# Reshaping a minibinder for a peptidase C39 domain protein

The target was a peptidase C39 domain-containing protein from unclassified Chloroflexota.

Target sequence: MFDFNQPRFMQISESHCGPAVIQMLLNRLDIDATQEEIAEAGGATSLIEMNGMRVDQLALAVHRLAPRLSFYYKEHTTINELVRVVNDYHTPAGVEWQGVFEDGEDGEDEDYREEVSVGHEDDFMRAVDGESEDSDYGHYSLVIRADRRSHHLVIMDPYKDYFSQARVFSFDEFDQRWYDYNEVPDPVSGEAVVLKDDHLMFVVVPRSVSYPRRMGMQAYAW

Starting minibinder: MTLRELGKTFLSDPAEGVREFERWASPREFKQRKKHVVKKFLLILLDKGIIDNKAYRKFIALVWK

Computed backbone of the complex, before any changes:
């Protein structure tokens, strides 16, 4: 079985999961950048604690920090396409999904009564939007391997509780969580516009790598 | 009161949902993870047109105070 030598980085705050994934992808290609530098290069520093980073901001960060690399993304991606990128093209894939966070041991929430179960918020999400009941909130992680025999993905999750070892999710479990909602400013009014990212993956590769376009992946214009 | 209960109220009576959200959120000091969960809740309400941008910004300010 072919194995990636993928660097691991822990996100520096609750809002830096995107920068952490970009840091991993850049470091794999010998570009050293801090998560703060990535956030700044993507234009997210002032609002990252509230908004995190959108995929277009991650792409901008790569463009500015590593102009010899390409950032490709695809929406509405299938699990089979993700498996091809990771297994067949040996490229770790960034993904935007509803992360799985266990809250049992770290109950330092200042609202003593609210606690407890993330499942209550998941029930609302199903009632309002019909989304998976296991959802917490939007998150970035790095898919480093997929096993076609067992139907499992191996994920490097930069969250503090999970960064030290890979996490494993079934194809079906991940497929149900593979979305997020983002706020983007309307270019004219500046008002919040909701953007749903559905089955979004991205890769960072040298500019000589051509397969992403043959898979229907896109690049941003700068 | 939970976000699930607030969501059901917003779906059945948006004006009551607004009042209940303000009562629920005003006394709280949210941890960062919970702030993001609440923001996702508000984005879904905004996307479905249950609240407008003015309400969304007001509610975000209550959560990120």

All structures and effects described here came from computational prediction, not measurement, and real binding may differ.

## 1. Asparagine 53 to leucine

Swapping the binder's asparagine 53 to leucine lowered predicted affinity, so the starting design remained the parent sequence. Asn53, in helix 4, had rested against the target's Glu191 and hydrogen-bonded to the backbone of its Ala192. A leucine side chain cannot make that bond, which may explain why the variant had no reliable placement on the target.

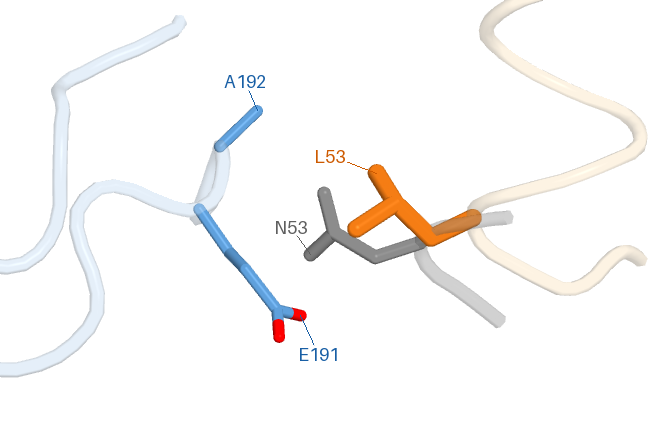
Asparagine 53 to leucine, with the old side chain in gray, the new one in orange, and target residues Glu191 and Ala192 in blue. In every panel, a dashed line is a polar contact in that particular model; the description keeps to bonds found in a majority of the models.

## 2. Arginine 28 to leucine, lysine 39 to glutamate, tryptophan 64 to leucine

Together these swaps made predicted binding much weaker, and none was kept. Arg28, in a binder loop, had formed a salt bridge with the target's Asp111. Lys39, in helix 3, had formed another with the target's Glu183 and hydrogen-bonded to its Asn51 and Met50 backbone, while Trp64, in helix 4, lay against that same methionine. No dependable complex emerged, and the loss could not be assigned to any one swap.

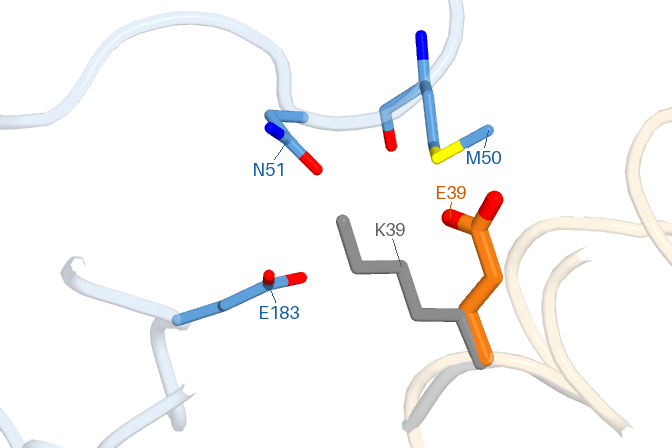
Lysine 39 to glutamate, overlaid on the earlier pose beside target residues Met50, Asn51 and Glu183.

## 3. Lysine 34 to leucine

This variant underperformed in silico and was dropped. Lys34, in helix 3, had no consistent partner on the target, yet the binder's position became uncertain without it. The contacts did not explain the result.

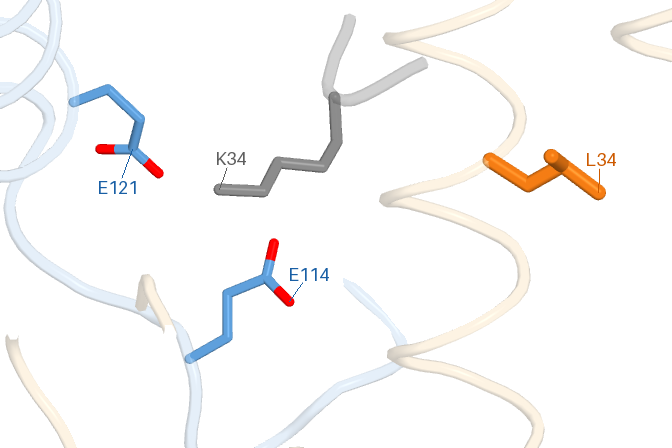
Lysine 34 to leucine, overlaid on the earlier pose with target residues Glu114 and Glu121.

## 4. Tyrosine 56 to methionine

Methionine here was predicted to be strongly deleterious and was not retained. From helix 4, Tyr56 had hydrogen-bonded to the target's Glu183 and pressed against both that residue and Ala192. Methionine has neither the hydroxyl nor the rigid ring, a plausible reason that the variant found no clear binding mode.

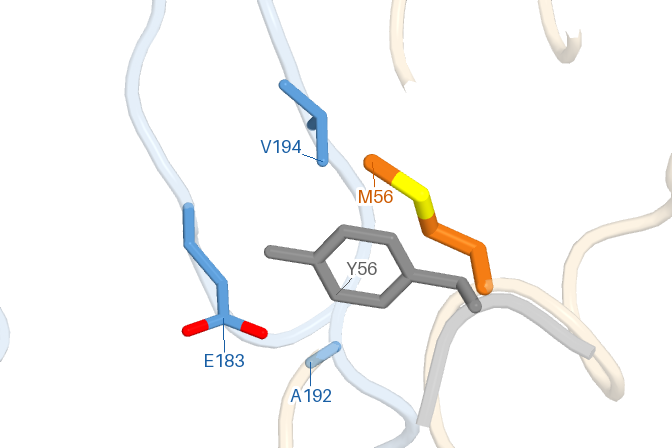
Tyrosine 56 to methionine, near target residues Glu183, Ala192 and Val194.

## 5. Leucine 11 to proline

The swap was predicted to be neutral, leaving the parent sequence unchanged. Neither residue at this helix 1 position touched the target consistently. The binder shifted, bringing its Arg33 against the target's Tyr159 and its Ile44 against the target's Val118, with no net benefit.

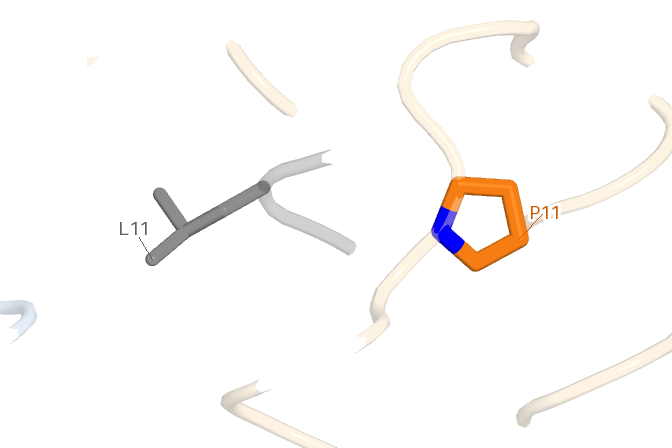
Leucine 11 to proline, with the old binder overlaid on the new pose.

## 6. Tryptophan 64 to methionine

Predicted affinity was lower with methionine, so tryptophan stayed. Its ring had leaned on the target's Met50, whereas the variant could not be placed with confidence. Methionine side chains often pack well against aromatic faces, and a second flexible chain may have been a poor substitute for the ring.

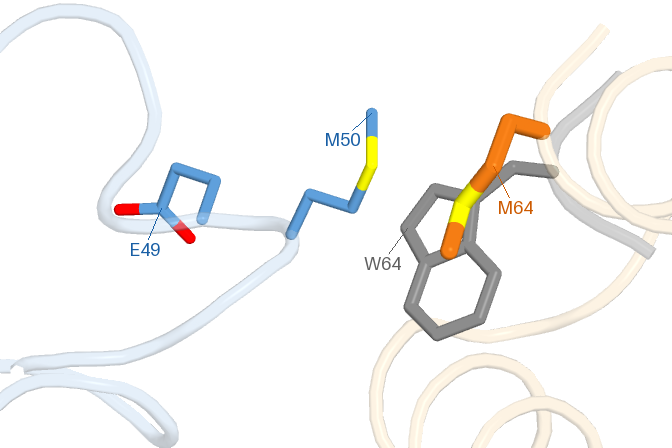
Tryptophan 64 to methionine, beside target residues Glu49 and Met50.

## 7. Lysine 40 to proline

This swap was predicted to be damaging and was discarded. Lys40 had lain along the target's Gln98 and hydrogen-bonded to it. Proline cannot supply that bond and may also have distorted helix 3, and either effect could account for the poorly defined complex.

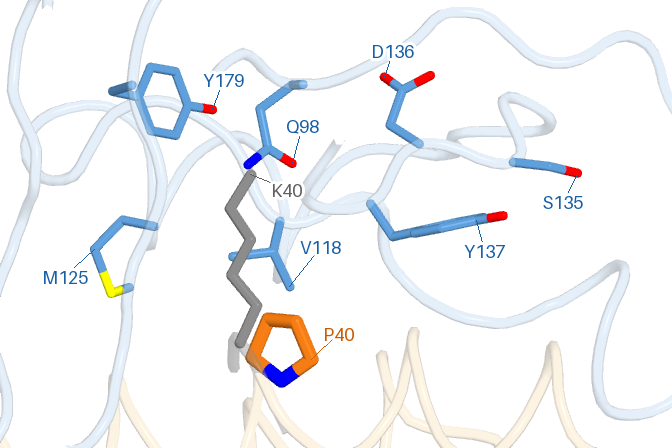
Lysine 40 to proline, among target residues including Gln98, Asp136, Tyr137 and Tyr179.

## 8. Lysine 39 to leucine

Predicted binding was far weaker with leucine, and the parent sequence stood. The variant had no convincing docked position. Leucine lacks the charged amine that had linked Lys39 to the target's Glu183, Asn51 and Met50 backbone, suggesting that a hydrophobic side chain could not replace this polar network.

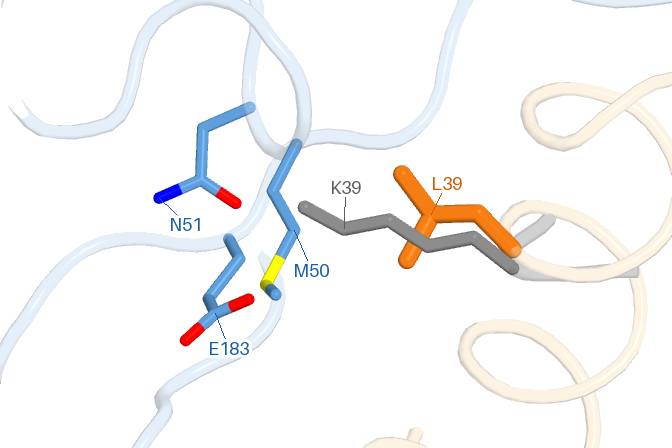
Lysine 39 to leucine, overlaid on the earlier pose with target residues Met50, Asn51 and Glu183.

## 9. Lysine 39 to tyrosine

The tyrosine variant underperformed badly in silico and was set aside. Its placement was also unresolved. Tyrosine can form hydrogen bonds, but it is bulky and cannot form a salt bridge with the target's Glu183. Together with the leucine result, this pointed to a need for lysine's positive charge, its slender reach, or both.

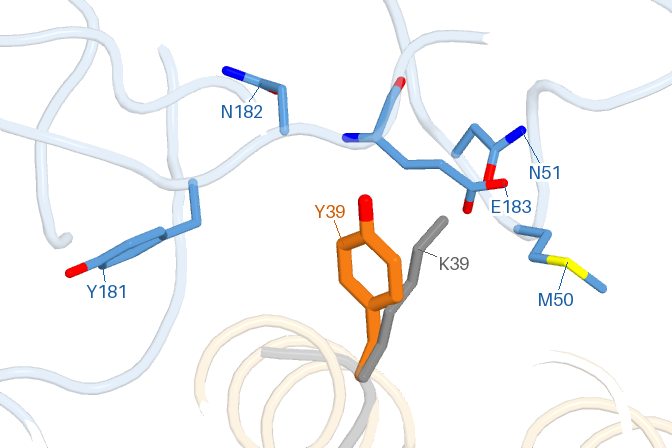
Lysine 39 to tyrosine, overlaid on the earlier pose near target residues including Met50, Asn51 and Glu183.

## 10. Lysine 48 to tyrosine

Tyrosine at this position gave lower predicted affinity and was not carried forward. Lys48, in helix 3, had made no lasting contact with the target, and the variant yielded no trustworthy complex, so the cause remained unclear.

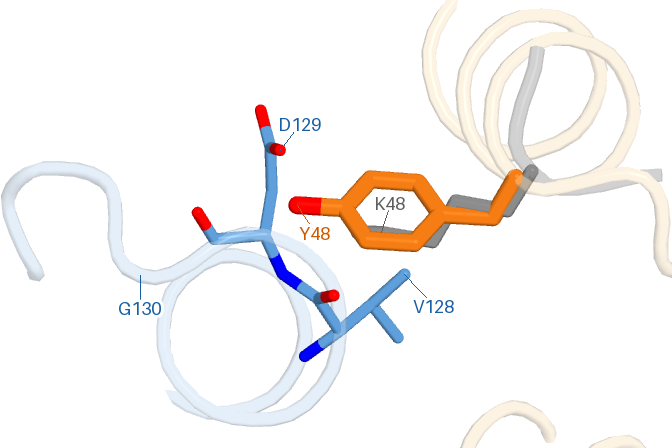
Lysine 48 to tyrosine, overlaid on the earlier pose with target residues Val128, Asp129 and Gly130.

## 11. Leucine 43 to arginine

Arginine was predicted to be highly damaging, so leucine remained. Leu43, in helix 3, had nestled against Tyr181, Asn182 and Glu183 on a target strand. The variant lost any well-defined fit, probably because a long, charged side chain did not suit this close packing, even with a glutamate nearby.

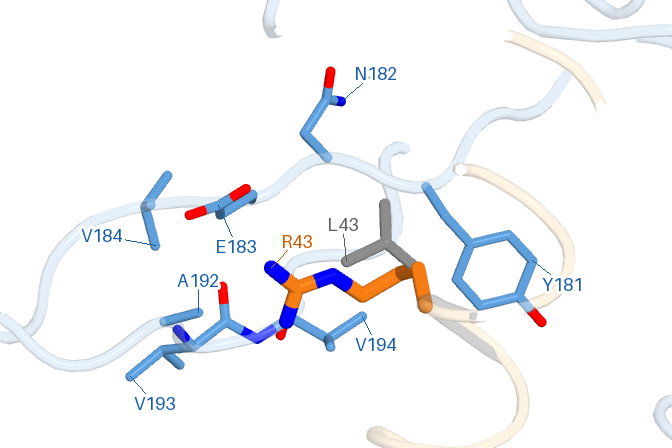
Leucine 43 to arginine, overlaid on the earlier pose among target residues including Tyr181, Asn182, Glu183 and Val194.

## 12. Tryptophan 64 to phenylalanine

Predicted affinity was higher with phenylalanine, and this variant became the parent sequence. Phe64 kept the contact with the target's Met50. The binder shifted, its Arg33 gaining a salt bridge to the target's Asp103 and its His36 losing contact with Met50. Since methionine had fared worse here, the position seemed to favor an aromatic ring, with the smaller ring perhaps letting the binder settle better.

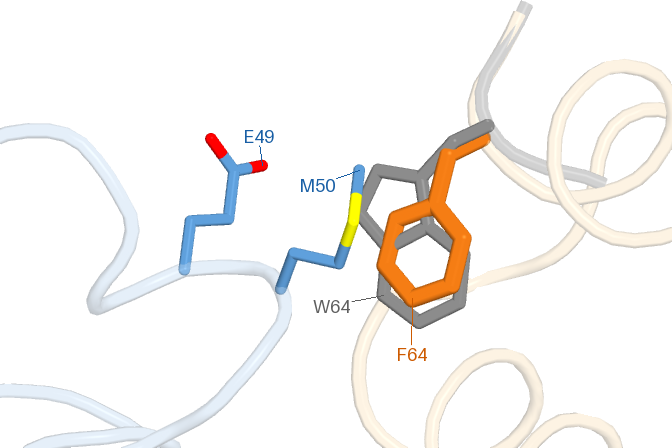
Tryptophan 64 to phenylalanine near target residues Glu49 and Met50, with the old binder overlaid on the new pose.

## 13. Histidine 36 to phenylalanine

This swap was predicted to be beneficial and joined Phe64 in the parent sequence. His36, in helix 3, had been resting only against the target's Tyr137. As the binder moved again, Phe36 kept that contact and also reached the target's Glu14, Ser15 and Glu49. The larger, less polar ring probably filled this space more fully. Elsewhere, the binder's Thr2 met the target's Glu114.

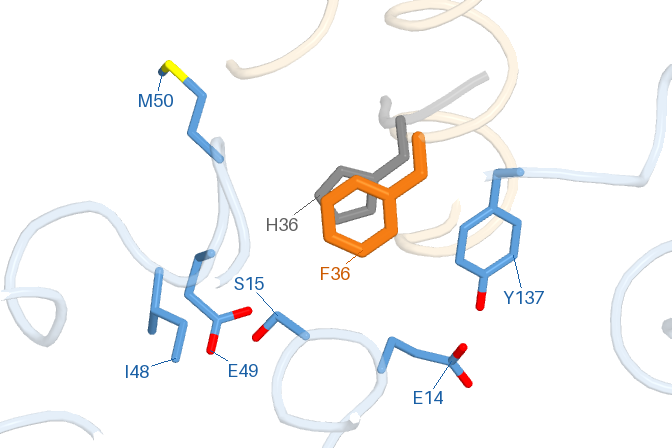
Histidine 36 to phenylalanine, among target residues including Glu14, Ser15, Glu49 and Tyr137.

## 14. Valine 37 to isoleucine

Isoleucine was predicted to be tolerated, without a gain, so valine stayed. Both side chains reached from helix 3 to the target's Ser135 and Tyr137, and the extra carbon found no new partner. The binder's Arg4 gained a contact with the target's Glu115, while its Thr2 lost the one with Glu114.

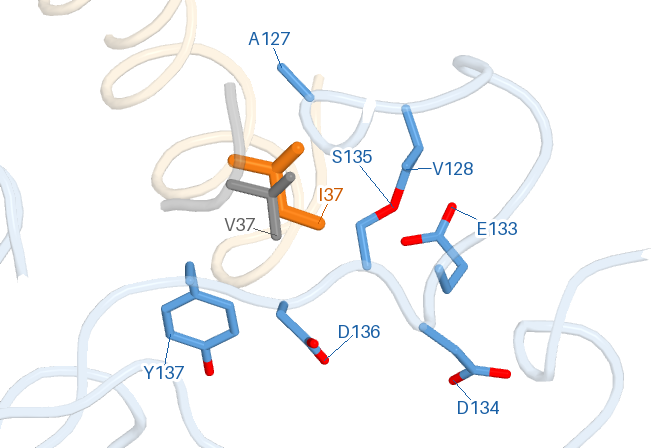
Valine 37 to isoleucine, near target residues including Ser135, Asp136 and Tyr137.

## 15. Glutamate 5 to arginine, arginine 33 to glutamine, leucine 45 to glycine

This variant outperformed the parent sequence in silico, and all three swaps were kept. In helix 1, Glu5 had lacked a regular partner, and Arg5 only grazed the target's Val116.

In helix 3, Arg33 had hydrogen-bonded to the backbone of the target's Phe101 and Glu102 and lain against its Phe101 and Tyr137. Gln33 stayed against Tyr137 and instead hydrogen-bonded to it and to the target's Tyr159, a role suited to an amide that can both donate and accept. Gly45 gave up most of leucine's contact with the target's Phe124, while the binder's Phe41 came against that ring. No swap was tested alone, so none could take the credit.

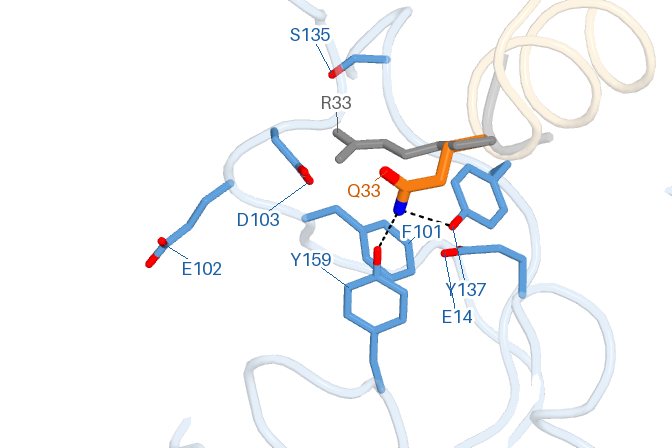
Arginine 33 to glutamine, among target residues including Phe101, Glu102, Tyr137 and Tyr159.

## What the predictions favor

The last variant was the best overall, with far stronger predicted binding than the starting design. It carried the new residues Arg5, Gln33, Phe36, Gly45 and Phe64.

Final minibinder: MTLRRLGKTFLSDPAEGVREFERWASPREFKQQKKFVVKKFLLIGLDKGIIDNKAYRKFIALVFK

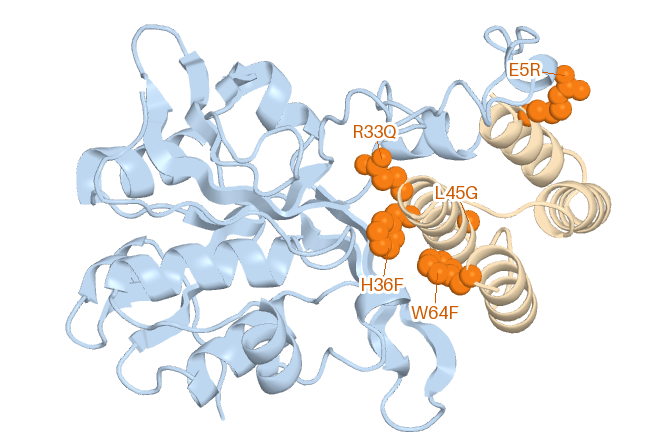
The final complex, with the target in pale blue, the binder in pale orange, and side chains that differ from the start as orange spheres.

The predictions favored an interface carried by binder helices 3 and 4. The most sensitive positions converged on the target's Glu183: a positively charged lysine at 39, a hydrophobic leucine at 43 and a hydrogen-bonding tyrosine at 56. Polar side chains were also preferred at binder positions 40 and 53, where lysine bonded to the target's Gln98 and asparagine to its Ala192 backbone.

Phenylalanine was favored at binder position 64, against the target's Met50, and at 36, against its Glu14, Ser15 and Tyr137. Valine and isoleucine served about equally at 37, while Arg5, Gln33 and Gly45 were supported only as a set.

The predictions argued against removing the charge at 39, adding one at 43, putting proline at 40 or leucine at 53, and trading the rings at 56 or 64 for methionine. They also cautioned against treating residues without contacts as free to change, since replacing the binder's Lys34 or Lys48 lowered predicted affinity.